# Design review: a nanobody against an archaeal GON domain-containing protein

The nanobody covered a surface of helices and loops on a GON domain-containing protein from Archaea. Its CDR1 and CDR2 gathered around the end of one helix, while CDR3 ran along loops near the target's C-terminus. All structures here were computed, and every statement about binding rests on a prediction of the interface, not a measurement.

Target sequence: MKGFSENLIAPCGMNCGICLGFFGYTMSGKKRKSRCIGCNPSGKSCAHLKKFCKKLLKNEIEYCYECSDFPCKQLQKLDSSYRKRYDMSMIENLEYIRDNGMEKFLKNQEEKYKCPKCLGILCVHNGRCYNCNP

Starting nanobody: EVQLVESGGGVVQPGGSLRLSCAASGFTYSILQEYWYRQAAGIERELIASIFRGGDIDYADSVKGRFTISRDNSENTMYLQMNSLRAEDTGLYYCVKVIRPIGSTVGPYLVWGQGTLVTVSS

Co-folded model of the target and the binder:
């Protein structure tokens, strides 16, 4: 099966399908004992925002663009870090989903992160394709 | 195609120093991240130093305080200054860059150099 499932898109706008943890690695490059399976489908706290946001923990909103405070200071701080380090914006992802729908967003993400050399997916954190360049 | 070429490896005594260089060639691209990896025989590659587009720098604990990553934009060259070298620093050292070719719609991807050998022996 190719492409990204909606279940991989976190409330904060992160595509967990391009995350190191989903590929089974830590930021230091070591293999994890267990792979991350994404934030949304498990109901587990996202490493970024869900852990600390009452509206998300209480399921009052599903995605941060539904919040009246969007984009809140915590989301802005996370977004600024990812723009600087990885050339990726959670806020832009959320706005894209809100304005175009999830289906179009997932297809856009599939095209954007496909490996230039194989059928694998690029990791947003290090640009690595774990299919052809593990 | 982007090609990365390391230089500056060699044989050095414990406590010595080496400076590795990484030159890039190929078509025009933007650089998001730059890394040094090393690999000793029979061991997995180890990420030892990182520099990000915004200037943030990270080091592995094994080299922190002894190694310094830097970039000279005027020469388009990345460096790794290695001081207080130890026998366990022996290995093949790779420069690695995460790049996006100009005009590409694909996300940034990783490119490896061929490696330069560092041997620390008495």
């Amino acid at each position: 099966m190719k492409g990204f499932s909606e279940n991989l898109i976190a409330p904060c706008g992160m595509n967990c399908g391009i995350c190191l943890g989903f590929f089974g690695y830590t930021m230091s490059g070591k293999k994890r004992k267990s792979r991350c399976i994404g934030c949304n489908p498990s109901g587990k706290s996202c490493a970024h925002l869900k852990k600390f946001c009452k509206k998300l923990l209480k399921n009052e909103i599903e995605y941060c663009y539904e919040c009246s405070d969007f984009p809140c200071k915590q989301l802005q701080k996370l977004d600024s870090s990812y723009r600087k380090r990885y050339d990726m914006s959670m806020i832009e992802n959320l706005e894209y989903i809100r304005d175009n729908g999830m289906e179009k967003f997932l297809k856009n993400q599939e095209e954007k992160y496909k490996c230039p050399k194989c059928l694998g997916i690029l990791c947003v954190h290090n640009g690595r394709c774990y299919n052809c360049n593990p | 195609e982007v090609q990365l070429v390391e230089s500056g490896g060699g044989v050095v005594q414990p406590g010595g120093s080496l400076r590795l260089s990484c030159a890039a060639s190929g078509f025009t691209y933007s650089i998001l991240q730059e890394y040094w990896y090393r690999q000793a025989a029979g061991i997995e590659r180890e990420l030892i130093a990182s520099i990000f587009r915004g200037g943030d720098i990270d080091y592995a604990d094994s080299v922190k305080g002894r190694f310094t990553i830097s970039r000279d934009n005027s020469e388009n060259t990345m460096y790794l200054q290695m001081n207080s070298l130890r026998a366990e620093d022996t290995g093949l050292y790779y420069c690695v860059k995460v790049i996006r070719p100009i005009g590409s719609t694909v996300g940034p991807y990783l490119v490896w150099g061929q490696g330069t050998l560092v041997t620390v022996s008495s």

Numbering runs sequentially along each chain, not by an antibody scheme. Each trial modified the current lead, initially the starting nanobody, and was compared with it.

## 1. Val98Gln

Val98 in CDR3 rested against the target's Asn126 and Gly127. With glutamine there, predicted affinity decreased. The variant could not be placed reliably, but a longer, polar side chain may fit poorly against this loop.

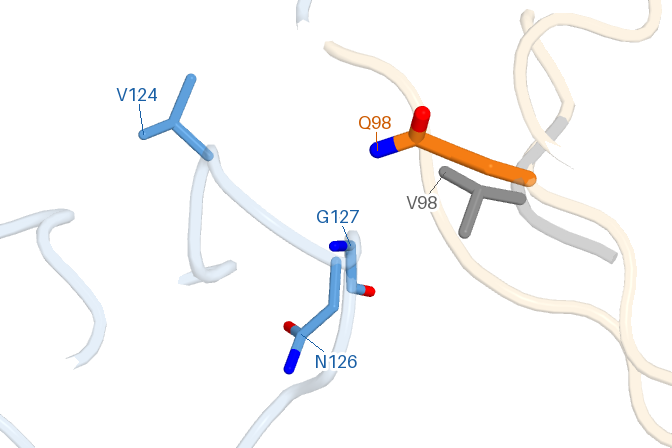
Val98Gln, with the old side chain in gray, the new one in orange, and target residues Val124, Asn126 and Gly127 in blue. In every panel, a dashed line is a polar contact in that particular model; some don't hold up in repeat predictions, and the text doesn't count them.

## 2. Phe52Thr + Arg53Glu

In CDR2, Phe52 lay against target Arg85, while Arg53 hydrogen-bonded to the target's Arg83 backbone and formed a salt bridge with its Asp87. Predicted binding was weaker, and no dependable structure emerged. Losing the aromatic ring or putting an acid beside Asp87 could each have been responsible.

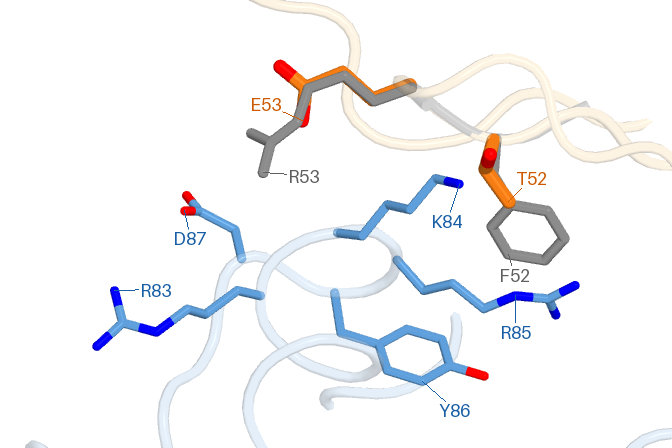
Phe52Thr + Arg53Glu, overlaid on the earlier design's pose, beside target Arg83, Arg85 and Asp87.

## 3. Tyr35Leu + Arg100Trp

Tyr35 in CDR1 contacted target Asn126, and Arg100 in CDR3 paired with target Asp87. The modelled interaction got weaker, leaving the binding geometry uncertain. Both substitutions put more hydrophobic groups opposite polar partners, a possible cost that cannot be assigned to either alone.

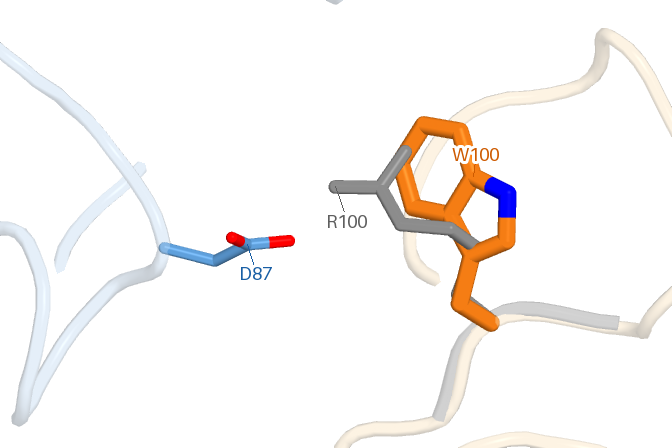
Arg100Trp, superimposed on the earlier design's pose, near target Asp87.

## 4. Gln33Leu + Tyr35Leu

Gln33 in CDR1 hydrogen-bonded to the target backbone at Arg85 and His125, while Tyr35 met target Asn126. Predicted affinity decreased with the two leucines. Their contacts were unresolved, though leucine's side chain cannot make glutamine's hydrogen bonds, and losing the tyrosine may also have mattered.

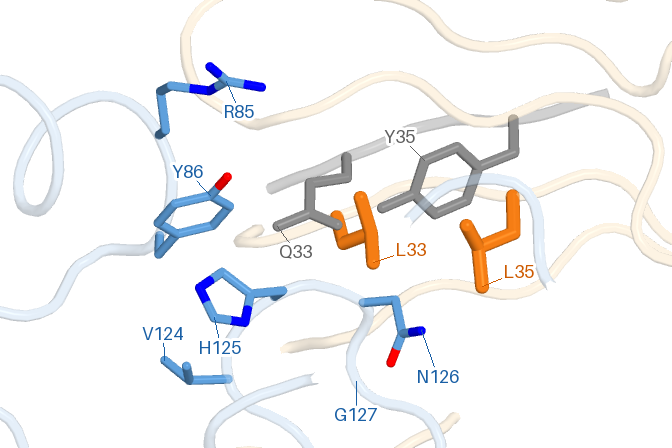
Gln33Leu + Tyr35Leu with target Arg85, His125 and Asn126.

## 5. Leu110Glu

Leu110 in CDR3 shared a backbone hydrogen bond with target Gly127 and lay against both that residue and Arg128. Predicted binding became much stronger, and this variant became the current lead.

Glu110 kept those contacts, adding a salt bridge to Arg128 and a hydrogen bond to target Asn133. In the binder's framework, Tyr37 gained a hydrogen bond to Arg128, Arg45 came near that same positive charge, and Trp112 lost its bond to Asn133. Binder Leu32 also met target Tyr86. A polar side chain probably suited this site better than leucine, with charge pairing as one possible contribution.

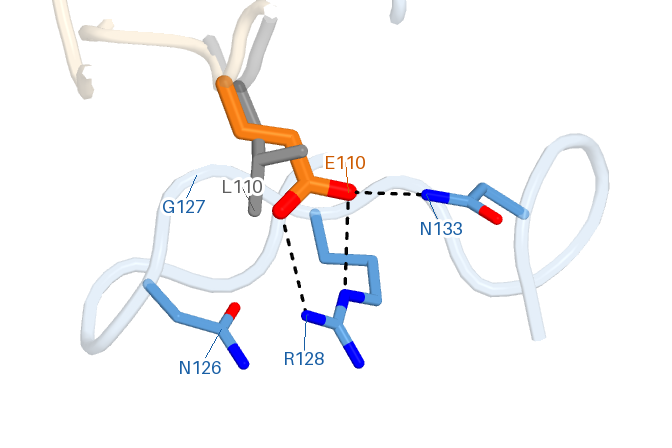
Leu110Glu among target Gly127, Arg128 and Asn133.

## 6. Tyr35Glu + Tyr109Phe

Tyr35 now only grazed target His125 and Asn126, while Tyr109 in CDR3 sat against target Pro116 and Leu122. Predicted affinity decreased sharply, with no reliable placement of the nanobody. The sparse contacts of Tyr35 do not explain so large a loss, and the two substitutions were not tested singly.

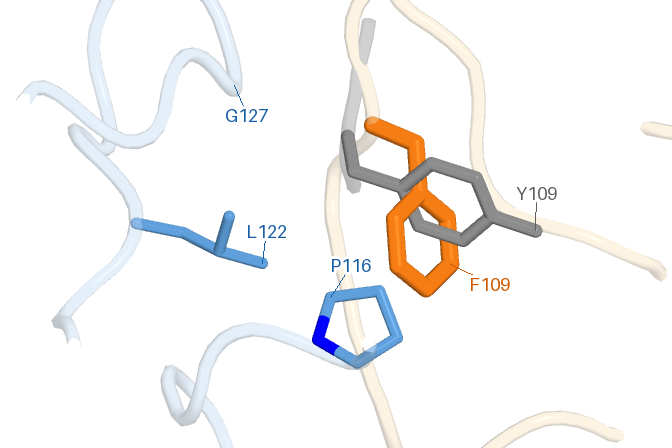
Tyr109Phe beside target Pro116, Leu122 and Gly127.

## 7. Asp56Thr + Tyr109Phe

Asp56 in CDR2 formed salt bridges with target Lys84 and Arg85, and the Tyr109 ring covered target Pro116 and Leu122. This pair weakened predicted binding. Phe109 preserved the ring contacts, whereas Thr56 scarcely reached Arg85. Lost charge pairing seems the likelier cause, although a role for the tyrosine hydroxyl was not excluded.

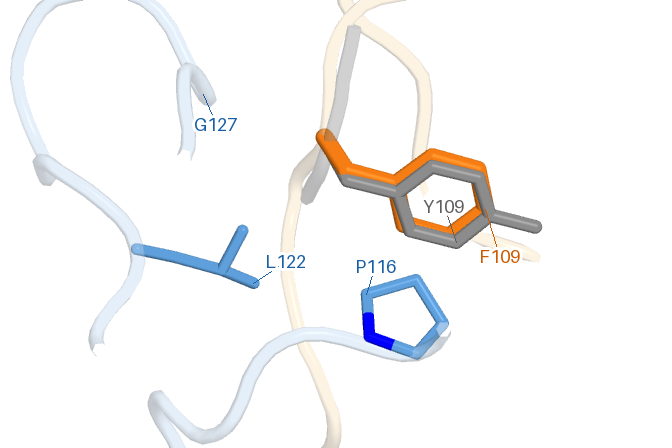
Tyr109Phe with Pro116, Leu122 and Gly127 of the target.

## 8. Val106Thr

Val106 in CDR3 made only glancing contact with target Glu111, Lys112, Lys114 and Leu122. Predicted affinity was essentially unchanged, and the substitution was not kept. Thr106 just brushed Lys112, consistent with a peripheral position. Binder Asp56 lost its salt bridge to target Lys84, suggesting that this pairing mattered little.

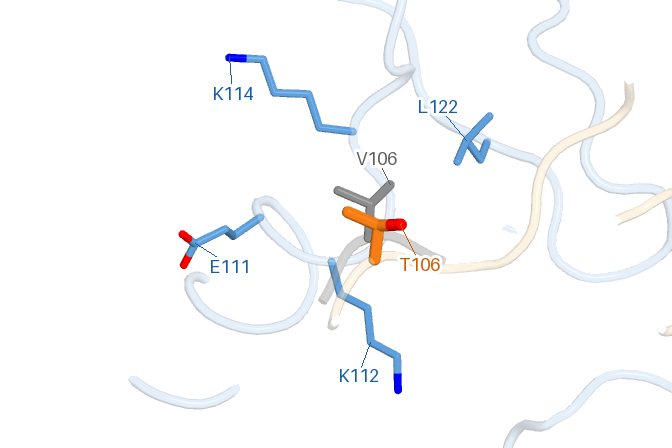
Val106Thr near target Glu111, Lys112, Lys114 and Leu122.

## 9. Glu110Pro

Glu110 held target Gly127 through its backbone, and target Arg128 and Asn133 through its side chain. Proline made the modelled interaction far weaker. No trustworthy structure resulted, but proline lacks both a backbone NH and a polar side chain, so it probably disrupted both kinds of contact.

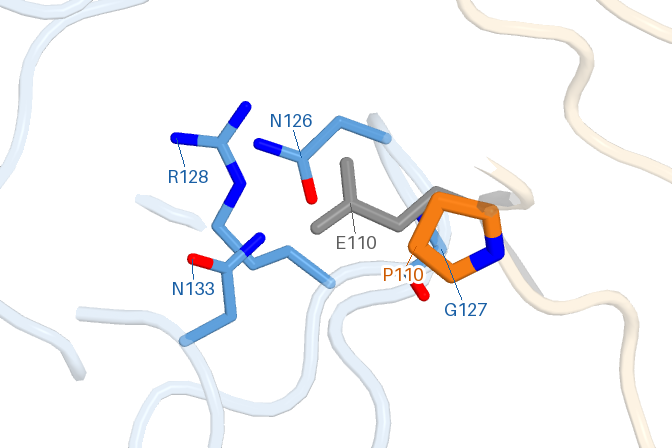
Glu110Pro, laid over the earlier design's pose, with target Gly127, Arg128 and Asn133.

## 10. Gln33Glu

Gln33 bonded to the target backbone at Arg85 and His125 and also leaned on target Tyr86. Predicted binding was much weaker, and the new contacts could not be established. Glutamate has nearly the same shape but lacks the amide's hydrogen-bond donor, which backbone carbonyls here probably required.

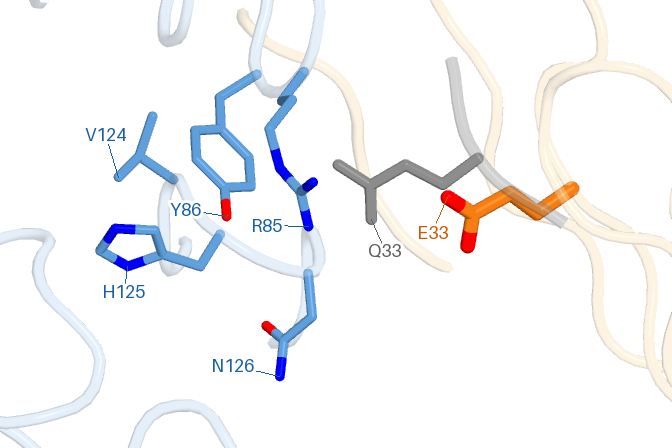
Gln33Glu alongside target Arg85, Tyr86 and His125.

## 11. Gly54Asp + Arg100Asn

Gly54 in CDR2 hardly touched target Lys84. Arg100 paired with target Asp87 but also sat near the like charge of target Lys112. Predicted affinity increased, and both substitutions joined Leu110Glu in the current lead.

Asp54 formed a salt bridge with target Arg85, and Asn100 hydrogen-bonded to Asp87. Elsewhere in the binder, Asp56 settled against Arg85 and lost its Lys84 bridge, Arg53 packed less closely against Asp87, and Arg45 bonded to the target's Asn133 backbone. Added attraction to Arg85, relief of repulsion near Lys112, or both could explain the gain.

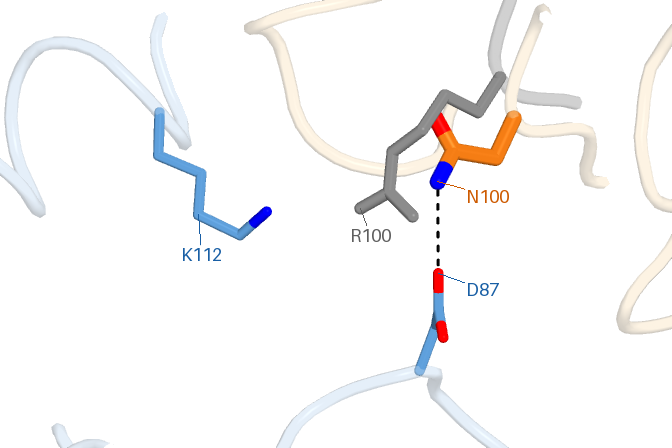
Arg100Asn with target Asp87 and Lys112.

## 12. Leu32Lys + Pro108Ser

Leu32 in CDR1 rested on target Tyr86 and Asp87, while Pro108 in CDR3 skimmed those residues and target Leu122 and Gly127. The modelled interaction weakened greatly.

Lys32 gained a salt bridge to Asp87 but left Tyr86. The binder also lost the Asn100 bond to Asp87 and the Asp54 bridge to target Arg85, although its Arg53 packed more closely. The new charge pair may have displaced more useful contacts, and removing proline may have loosened CDR3.

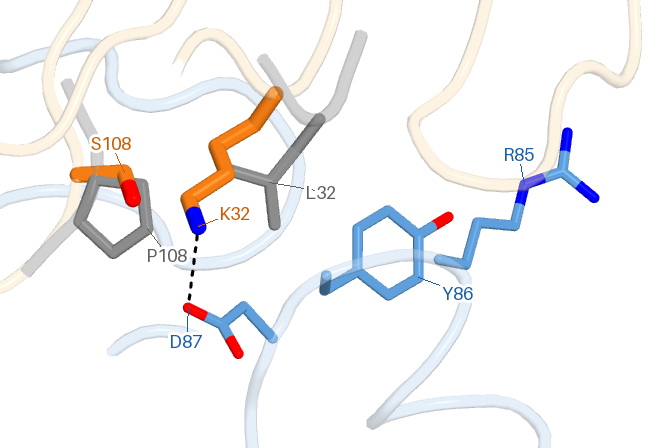
Leu32Lys + Pro108Ser near target Arg85, Tyr86 and Asp87.

## 13. Tyr35Arg + Pro108Ile

Both residues touched the target lightly, Tyr35 at His125 and Asn126, and Pro108 at Tyr86, Asp87, Leu122 and Gly127. A large decrease in predicted affinity followed.

Ile108 packed against Tyr86 and Arg35 against Asn126, but Arg35 also approached the positive target Arg128. Binder Gln33 and Arg45 lost their bonds to the target backbone at Arg85 and Asn133, respectively. Repulsion and lost hydrogen bonds plausibly outweighed the added packing.

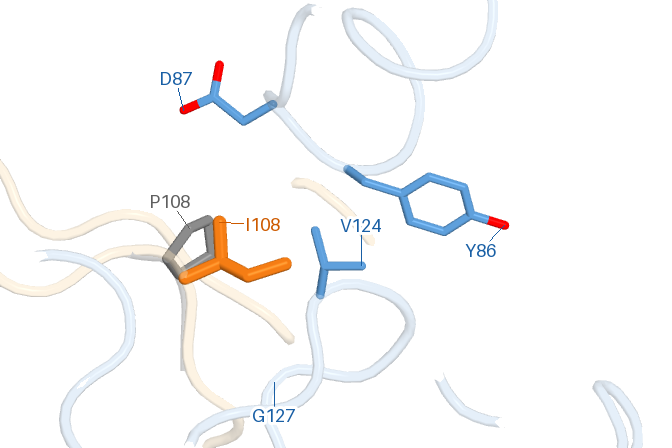
Pro108Ile among target Tyr86, Asp87, Val124 and Gly127.

## 14. Gly107Ala + Glu110Gln

Gly107 in CDR3 shared a backbone hydrogen bond with target Lys112, and Glu110 engaged target Gly127, Arg128 and Asn133. Predicted binding stayed about the same, so the current lead was retained.

Both backbone bonds survived, and Ala107 added packing against target Lys112 and Tyr113. Gln110 gave up the salt bridge and the Asn133 bond but reached the target's Asn126 backbone, while binder Tyr37 and Arg45 each lost a hydrogen bond. Either a neutral polar residue sufficed at position 110 or the new packing offset a loss.

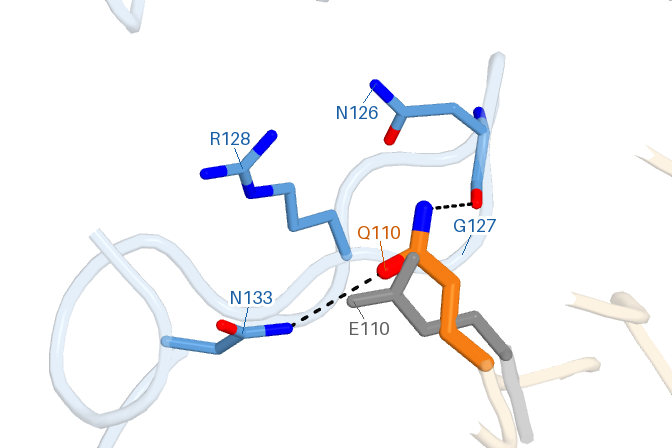
Glu110Gln beside target Asn126, Gly127, Arg128 and Asn133.

## 15. Asp54Glu + Glu110Arg

Each acid paired with a target arginine, Asp54 with Arg85 and Glu110 with Arg128. Predicted affinity decreased. Glu54 kept its salt bridge, whereas Arg110, still bonded to target Gly127, put a positive charge beside Arg128. Binder Gln33 and Tyr37 each lost a hydrogen bond. The charge reversal is the likelier cause, though it was not isolated.

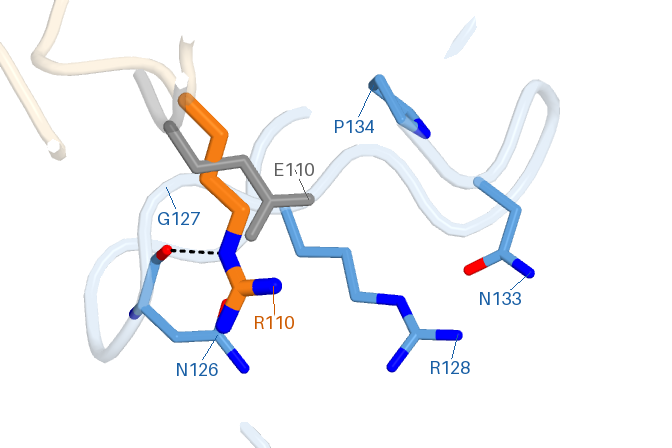
Glu110Arg with target Asn126, Gly127, Arg128 and Asn133.

## 16. Gly107Glu

Gly107 lay backbone to backbone with target Lys112. With glutamate, predicted binding was far weaker and the complex could not be modelled with confidence. Since alanine had fitted here, the larger side chain may have been crowded, or repelled by target Glu111.

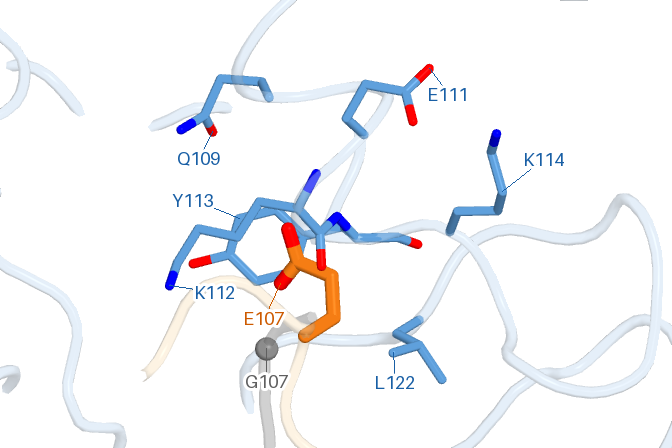
Gly107Glu, overlaid on the earlier design's pose, near target Glu111, Lys112 and Tyr113.

## What this target wants from a binder

The best design in the series came from trial 11 and carried Gly54Asp + Arg100Asn + Leu110Glu. Its interface was confidently modelled, and its predicted binding was much stronger than that of the starting nanobody.

Final sequence: EVQLVESGGGVVQPGGSLRLSCAASGFTYSILQEYWYRQAAGIERELIASIFRDGDIDYADSVKGRFTISRDNSENTMYLQMNSLRAEDTGLYYCVKVINPIGSTVGPYEVWGQGTLVTVSS

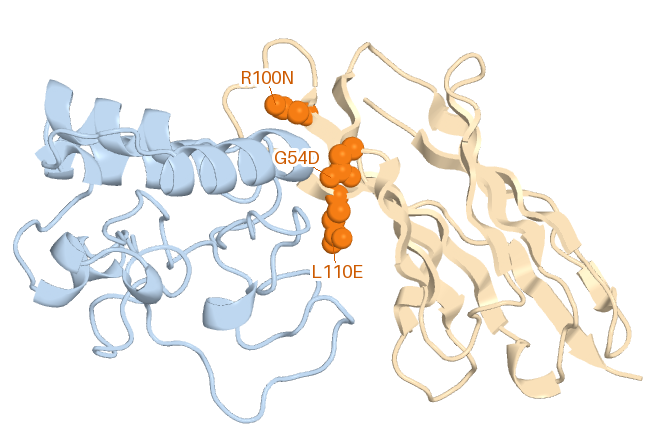
The whole final complex, with the target in pale blue, the binder in pale orange, and side chains that differ from the start as orange spheres.

The predictions favored acidic or polar groups opposite the target's arginines. The clearest case was Glu110 beside target Arg128, where glutamine was also tolerated together with Ala107. Around target Arg85, the preferred binder offered Asp54, Asp56 and the Phe52 ring, while its Arg53 and Asn100 engaged target Asp87.

They also favored hydrogen bonds to the target's backbone, from the Gln33 amide and from the main chain of binder positions 107 and 110, with a small residue at 107. Packing came from the binder's Leu32, Val98 and an aromatic ring at 109, while position 106 accepted threonine. Tyr35 appears worth keeping despite its light contacts, although it was only ever replaced alongside another residue.

As single substitutions, glutamate at 33 or 107, glutamine at 98 and proline at 110 all lowered predicted affinity. Paired substitutions argued, less directly, against positive charge at 32, 35 or 110 and against an acid at 53.